The target is a DUF6894 domain-containing protein from Methylobacterium. The site studied here runs along a loop, across the neighbouring strands and onto a helix, and the binder is a 125-residue nanobody.

Target sequence: MARGRYHFHCTDGREALFDLDGVVLRNDLRIWEHAVGVALDAMASCGGRFDWSGWIVDVHDGRGRRVLILAFADIQTKAQHAA

Starting nanobody: QVQLQESGGGLVQPGGSLRLSCAASGFTFSDAAMSWVRQAPGEGREWVSYISPSNGYTYYADSVKGRFTIARDNVKNTLYLLMDSLKSDDTAVYYCARIRRATSGGRTISAYDVWGQGTQVTVSS

Co-folded model of the target and the binder:
Amino acid sequence: MARGRYHFHCTDGREALFDLDGVVLRNDLRIWEHAVGVALDAMASCGGRFDWSGWIVDVHDGRGRRVLILAFADIQTKAQHAA
Amino acid sequence: QVQLQESGGGLVQPGGSLRLSCAASGFTFSDAAMSWVRQAPGEGREWVSYISPSNGYTYYADSVKGRFTIARDNVKNTLYLLMDSLKSDDTAVYYCARIRRATSGGRTISAYDVWGQGTQVTVSS
């Protein structure tokens, strides 16, 4: 994936958190890091009792093409193990 | 008065097409991100599509991607949803909604602050 503007939406297929402005990032590593951060930030804002099991970070480029999907559950599992 | 008014719903056969319209008033339409949201009988609301203020960026639920097209006319203050290849599962009340500009400190699960009254789409053989 090339340098460009990326939008980091979160959704469970029914509800959504839309990334209106997006963010300009240079490469795939930065995109991955930002997607992880978006998920962790969303989960932190609602406390530990909200059910995130169906939620993903759905990353689109500036043309609206999907370039990355990360499940919140996968991020929660990694964060728990890293702690 | 901030208002959104949908129109264009109706009864269509599977495989058919419809164009929904949403007339906006009482706010600067060109500054707002907008969405279509639908609610099937006995179910919760489900987002369908999103469009940026400038018509430069769109986002679709996987269930409609490739079949539905969101569009906007910032001169006429109108949002559109072009629906093709309709299926019975698309039967729902379709709402036009304005997206709340949320910050990281003011999070809610709901992304919307203004709703229309809805227009019924029924896909039936």

All structures and outcomes below were computed, not measured. Residues are numbered sequentially along each chain, not by an antibody scheme. Each design was built from and compared with the reference, meaning the best design so far, initially the starting nanobody.

Relative to the reference, Arg101Leu made the nanobody a poorer predicted binder. Arg101, in CDR3, had formed a salt bridge with target Asp21. Leucine cannot pair with that carboxylate, which may be why no reliable binding pose emerged.

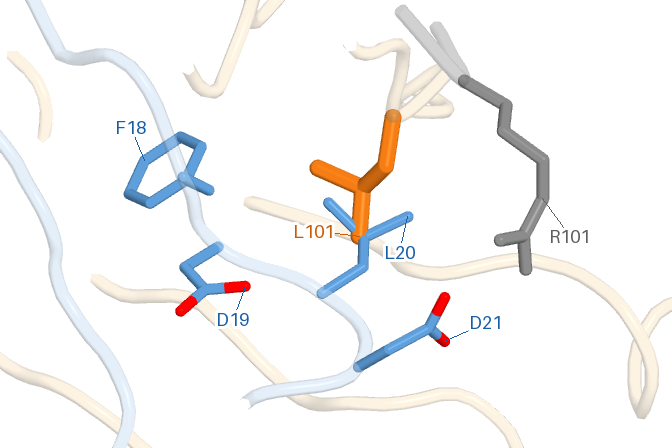
Arg101Leu overlaid on the reference pose near target Leu20 and Asp21, with the old side chain gray, the new one orange and target residues blue. These views use one predicted model apiece and draw its polar contacts as dashes; the text goes by what most predictions agree on, which may be fewer bonds.

Versus the reference, the Ile99Phe variant was predicted to be a far weaker binder. Ile99 in CDR3 had rested against target Phe18 and Leu20. The variant's placement was uncertain, but this hydrophobic patch may need isoleucine's shape as well as its greasiness.

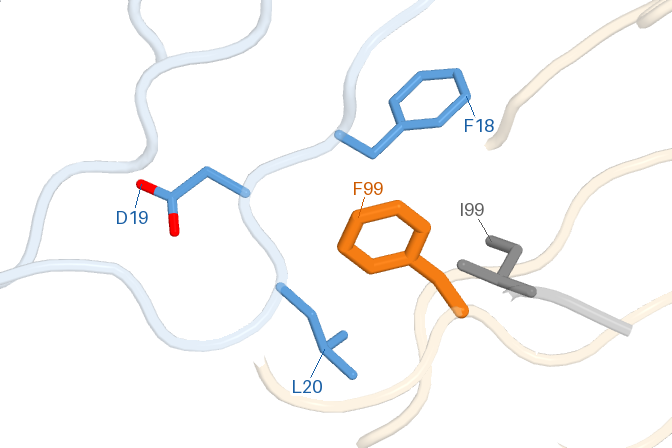
Ile99Phe beside target Phe18, Asp19 and Leu20.

Arg107Pro was expected to leave the nanobody binding far less tightly. The CDR3 arginine had leaned on Ser45 in the target helix, and the variant found no dependable pose. Proline both shortens the side chain and constrains the backbone, and either could have mattered.

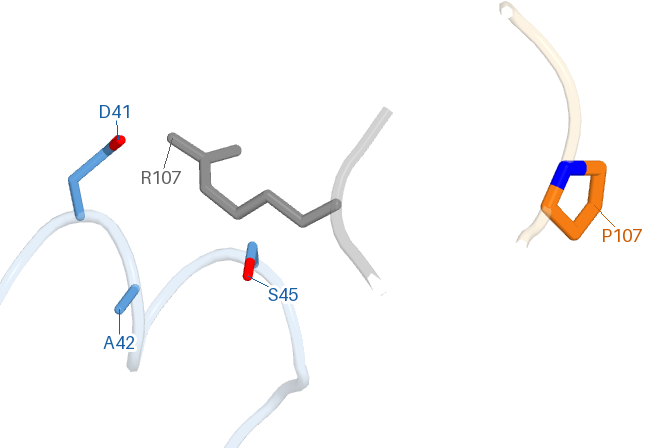
Arg107Pro overlaid on the reference pose near target Asp41, Ala42 and Ser45.

Ser35Ile gave a roughly equivalent binder in the prediction. Ser35 in CDR1 had only grazed target Phe18, whereas isoleucine packed against the ring, and framework Trp47 gained packing with target Thr11. The extra contact brought no evident benefit, so the replacement was not kept.

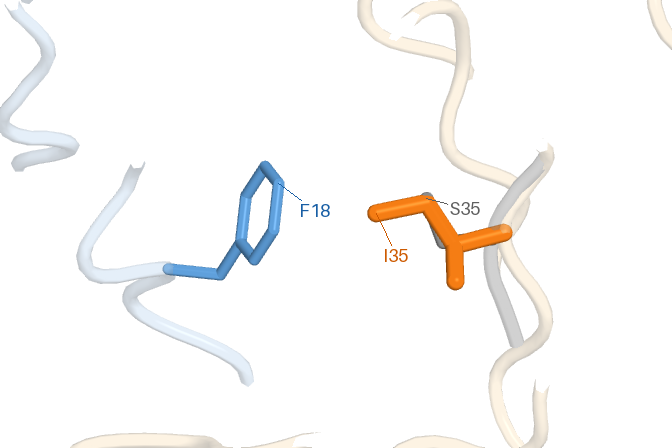
Ser35Ile beside target Phe18.

The Tyr50Leu+Tyr57His variant was modelled as much the weaker binder, with no settled pose. In CDR2, Tyr50 had covered target Phe18 and Leu20, while Tyr57 had hydrogen bonded to target His9 and His60. Either smaller side chain might have fitted this surface less well.

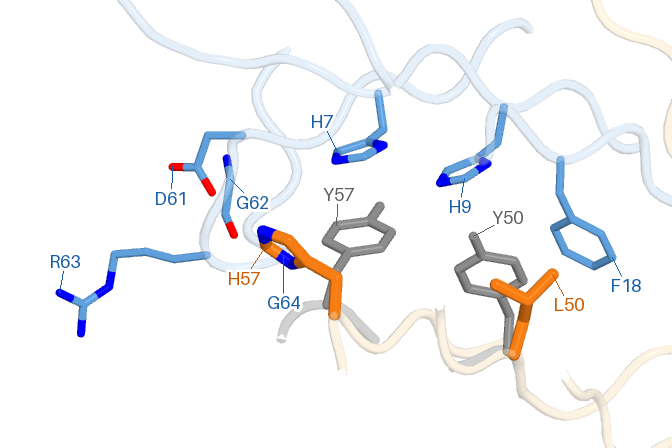
Tyr50Leu+Tyr57His overlaid on the reference pose near target His7, His9 and Phe18.

Tyr57Gln+Tyr59Ser left predicted binding far looser and the pose unresolved. Tyr59, also in CDR2, had lain against target His9, Phe18 and His60 and hydrogen bonded to Asp58. Both replacements kept polar groups but gave up a ring, and their effects could not be separated.

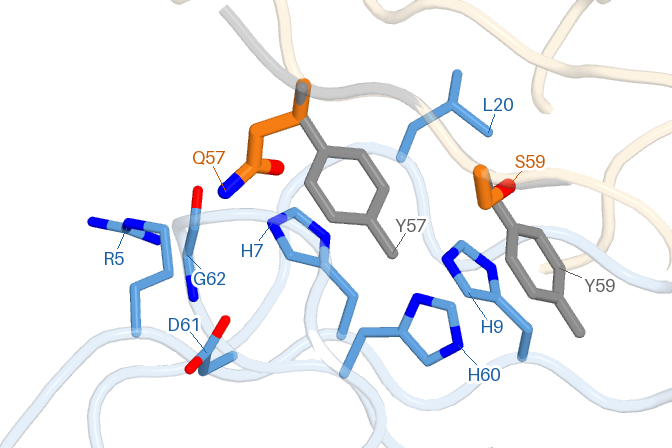
Tyr57Gln+Tyr59Ser overlaid on the reference pose near target His7, His9 and His60.

Compared with the reference, Ile99Tyr+Ser110Trp produced a poorer computed binder. Ile99 had touched target Phe18 and Leu20, while Ser110 in CDR3 had no consistent partner. The bulky rings may have crowded the loop, though there was no trustworthy pose to confirm it.

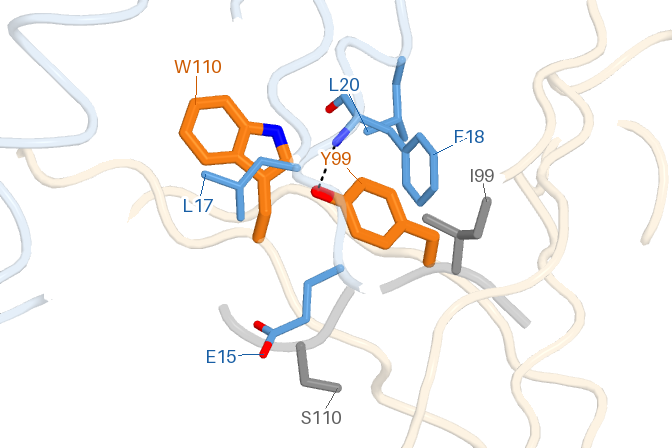
Ile99Tyr+Ser110Trp beside target Glu15, Leu17, Phe18 and Leu20.

The Tyr59Asn variant was predicted to be far weaker and could not be placed reliably. Asparagine can form hydrogen bonds, but it is probably too short to reach target Asp58 while covering His9, Phe18 and His60 as tyrosine had.

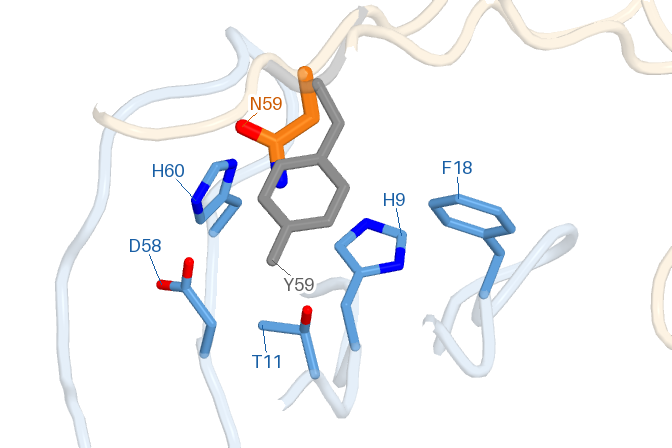
Tyr59Asn overlaid on the reference pose near target Phe18, Asp58 and His60.

Tyr57Ser was expected to loosen binding greatly. Besides hydrogen bonding to target His9 and His60, the tyrosine had packed against them and against His7 and Gly64. Serine may have offered too little surface, and no clear pose formed.

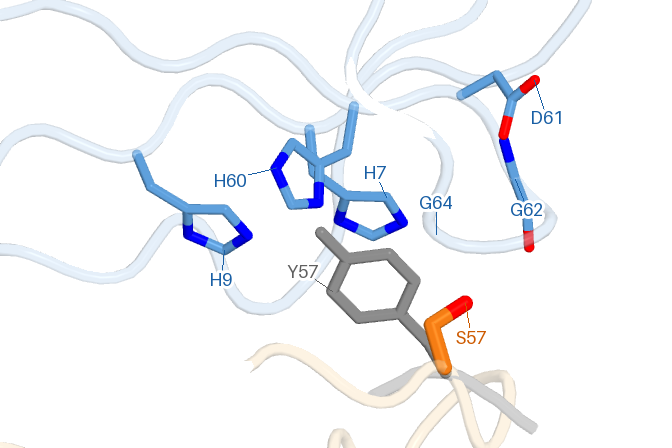
Tyr57Ser overlaid on the reference pose near target His7, His9 and His60.

Tyr57Leu made the nanobody a far poorer predicted binder, again without a firm pose. Hydrophobic bulk alone apparently did not make up for tyrosine's contacts with the target histidines, at least with this shape and in this background.

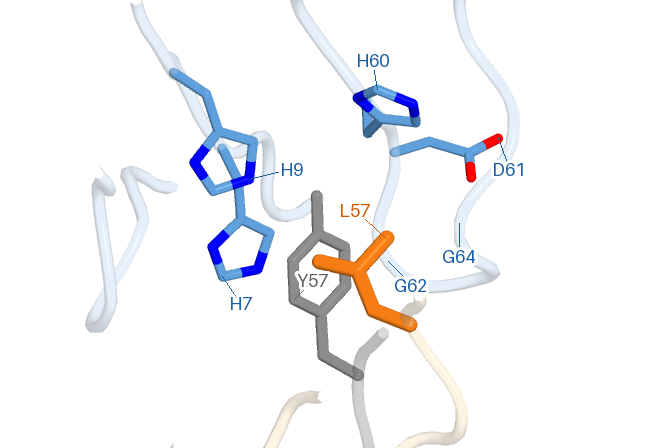
Tyr57Leu beside target His7, His9, His60 and Gly64.

Against the reference, the Tyr59Asp variant was computed to be much weaker, and its placement was doubtful. It removed the ring that had met target Phe18 and His60. It would also put a negative charge near target Asp58, possibly trading a hydrogen bond for repulsion.

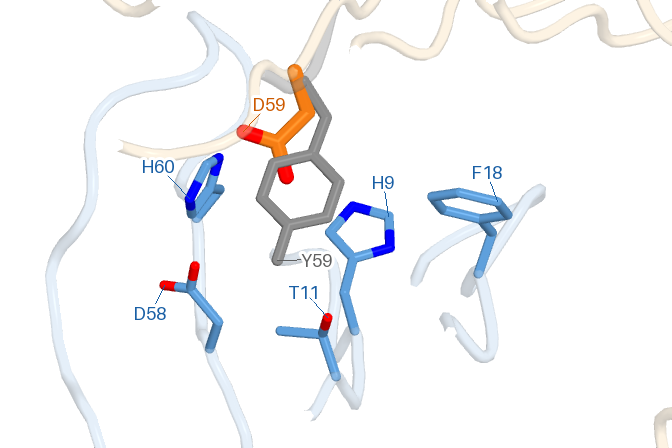
Tyr59Asp overlaid on the reference pose near target His9, Phe18 and Asp58.

Gly105Asn+Ser110Gly left the nanobody binding far more tightly in the prediction. Neither CDR3 position had held a steady contact before. Now Asn105 rested on target Asp41, and Gly110 formed a backbone-to-backbone hydrogen bond with target Phe18. Between them, binder Thr108 made a similar bond with target Leu20, while binder Arg107 reached the backbone of target Phe8 and packed against Val38.

Glycine allows backbone angles that other residues resist, so it may have let CDR3 lie along the target loop, although neither replacement was tested alone. Both were carried forward in the new reference.

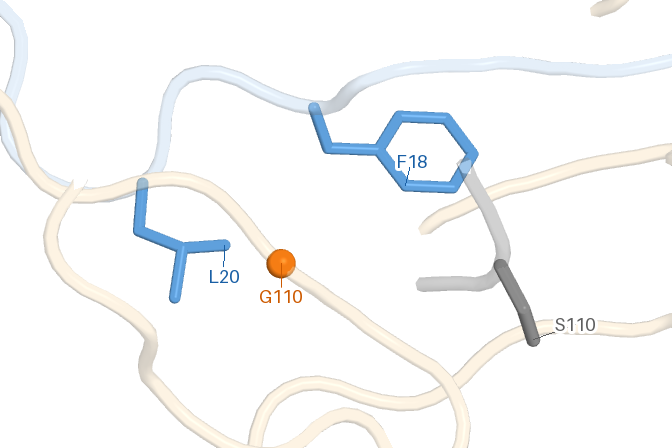
Ser110Gly near target Phe18 and Leu20, with the previous nanobody overlaid on the new pose.

Relative to this reference, Ile99Leu+Arg107Ser made a far poorer modelled binder with no convincing pose. Arg107 had by now a salt bridge to target Asp19 alongside its Phe8 and Val38 contacts, probably all beyond serine's reach. Leucine's different branching may also have disturbed the fit against target Phe18 and Leu20.

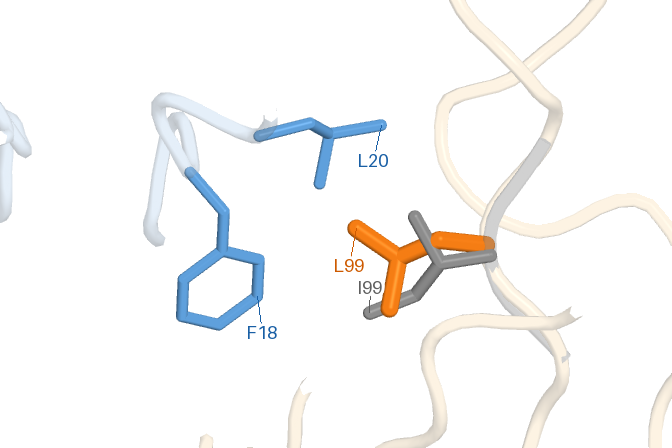
Ile99Leu overlaid on the reference pose near target Phe18 and Leu20.

The Tyr57Ile+Asn105Ser variant was predicted to be far weaker. It removed the hydroxyl that had bonded to target His9 and His60, and shortened the side chain resting on target Asp41. With the pose uncertain, this design alone could not show which change mattered.

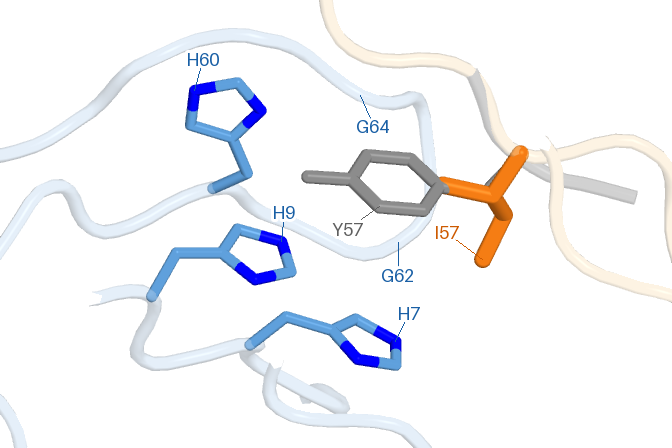
Tyr57Ile overlaid on the reference pose near target His9, His60 and Gly64.

Tyr57Phe+Tyr59Gly was expected to leave binding much less tight, and it gave no secure pose. Phenylalanine lacks the hydroxyl that had engaged the target histidines, while glycine removes the whole side chain that had met target Phe18 and Asp58. The earlier single replacements at 59 suggest that the latter loss could have been enough.

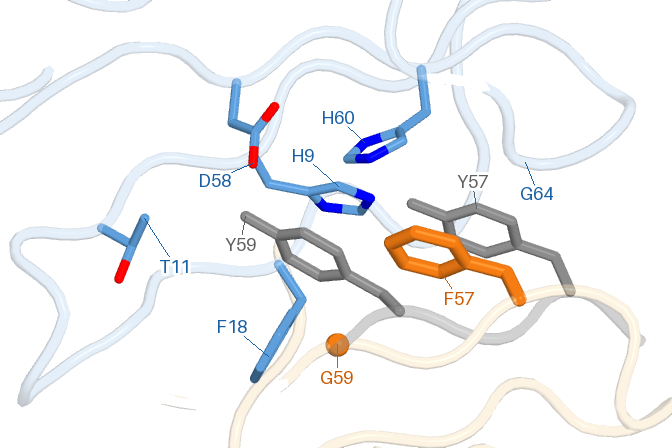
Tyr57Phe+Tyr59Gly beside target His9, Phe18, Asp58 and His60.

Arg107Asn+Ile109Tyr yielded a much poorer computed binder whose position was unclear. Asparagine lacks the charge that had paired with target Asp19. In the same loop, Ile109 had only brushed target Leu17, Phe18 and Leu20, and there may have been no good place for a tyrosine ring.

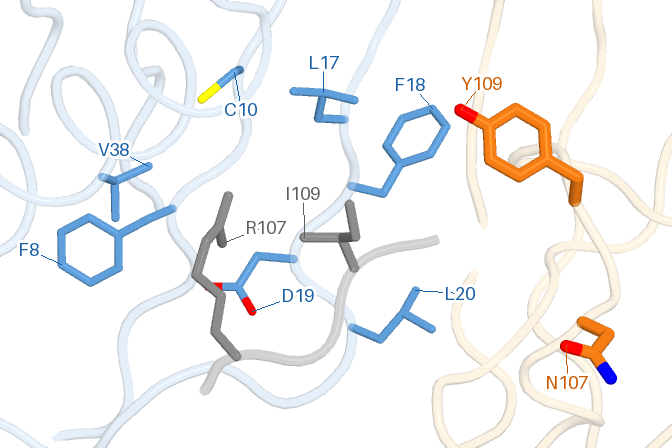
Arg107Asn+Ile109Tyr overlaid on the reference pose near target Phe18, Asp19 and Val38.

Versus the reference, Tyr59Trp+Arg101Asp was the weaker predicted binder. Tryptophan kept tyrosine's contacts, including the hydrogen bond to target Asp58, and added target Thr11 and Ala16. However, binder Trp47 lost its hydrogen bond to Thr11 and its packing with target Arg14 and Glu15. At binder position 101, a salt bridge to target Asp21 became a meeting of like charges. Repulsion, the disturbance at Trp47 or both could explain the result.

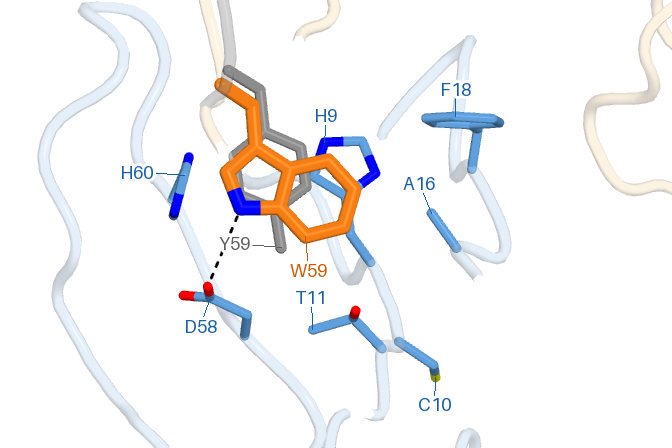
Tyr59Trp beside target Thr11, Ala16, Phe18 and Asp58.

Tyr57Ile on its own was predicted to leave the nanobody binding more tightly, and it was kept. Isoleucine gave up the hydrogen bonds to target His9 and His60 and packed against target Arg63 instead. Binder Tyr50 and Thr108 lost their packing with target Leu20, and binder Asn105 left target Asp41, so the contacts do not readily explain the gain. The result suggests that Asn105Ser, alone or in combination, caused the earlier setback with Tyr57Ile.

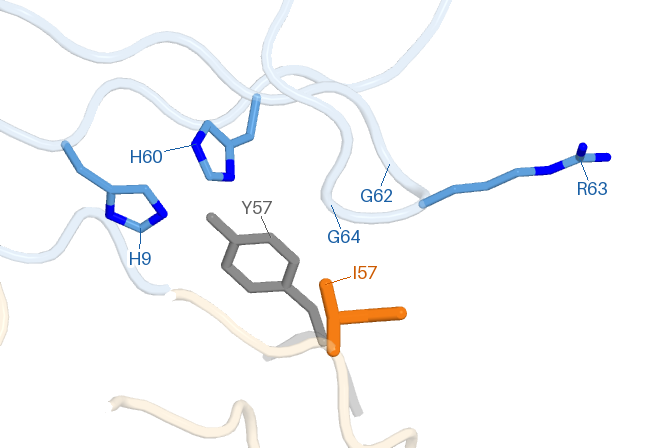
Tyr57Ile beside target His9, His60 and Arg63.

The best design overall was therefore Tyr57Ile+Gly105Asn+Ser110Gly, with a confidently modelled interface and far better predicted binding than the starting nanobody.

Final sequence: QVQLQESGGGLVQPGGSLRLSCAASGFTFSDAAMSWVRQAPGEGREWVSYISPSNGITYYADSVKGRFTIARDNVKNTLYLLMDSLKSDDTAVYYCARIRRATSNGRTIGAYDVWGQGTQVTVSS

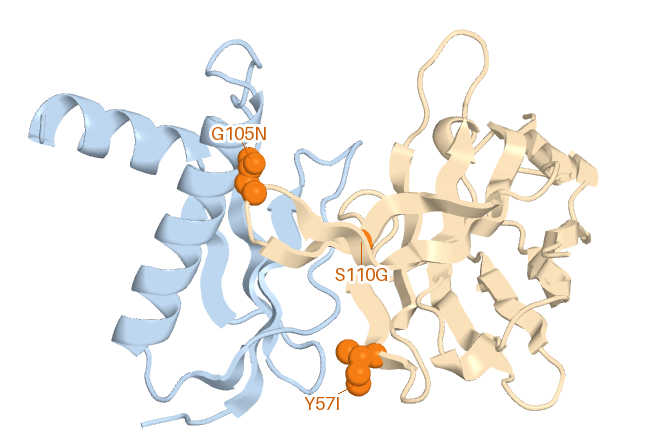
The final complex, with the target pale blue, the nanobody pale orange and side chains that differ from the start as orange spheres.

For this target, the predictions favor a hydrophobic cover over Phe18 and Leu20, supplied by binder Ala33, Trp47, Tyr50, Tyr59, Ile99 and Tyr112. Single replacements support isoleucine at 99 and, at 59, a ring that can hydrogen bond to target Asp58. Around that core they favor complementary charges: binder Arg101 for target Asp21, and the long Arg107, which finally met His34, Val38 and Asp41 on the target helix. Framework Glu43 and Asp62 also paired with target Arg14 and Arg66, though neither was varied.

The predictions further favor Asn105 together with Gly110, in a CDR3 that pairs its backbone with the target loop, and isoleucine at 57 in that setting. They argue against small polar residues at 59, aromatic rings at 99 and the loss of either CDR3 arginine at 101 or 107. Serine and leucine at 57 are also disfavored, at least with the starting CDR3.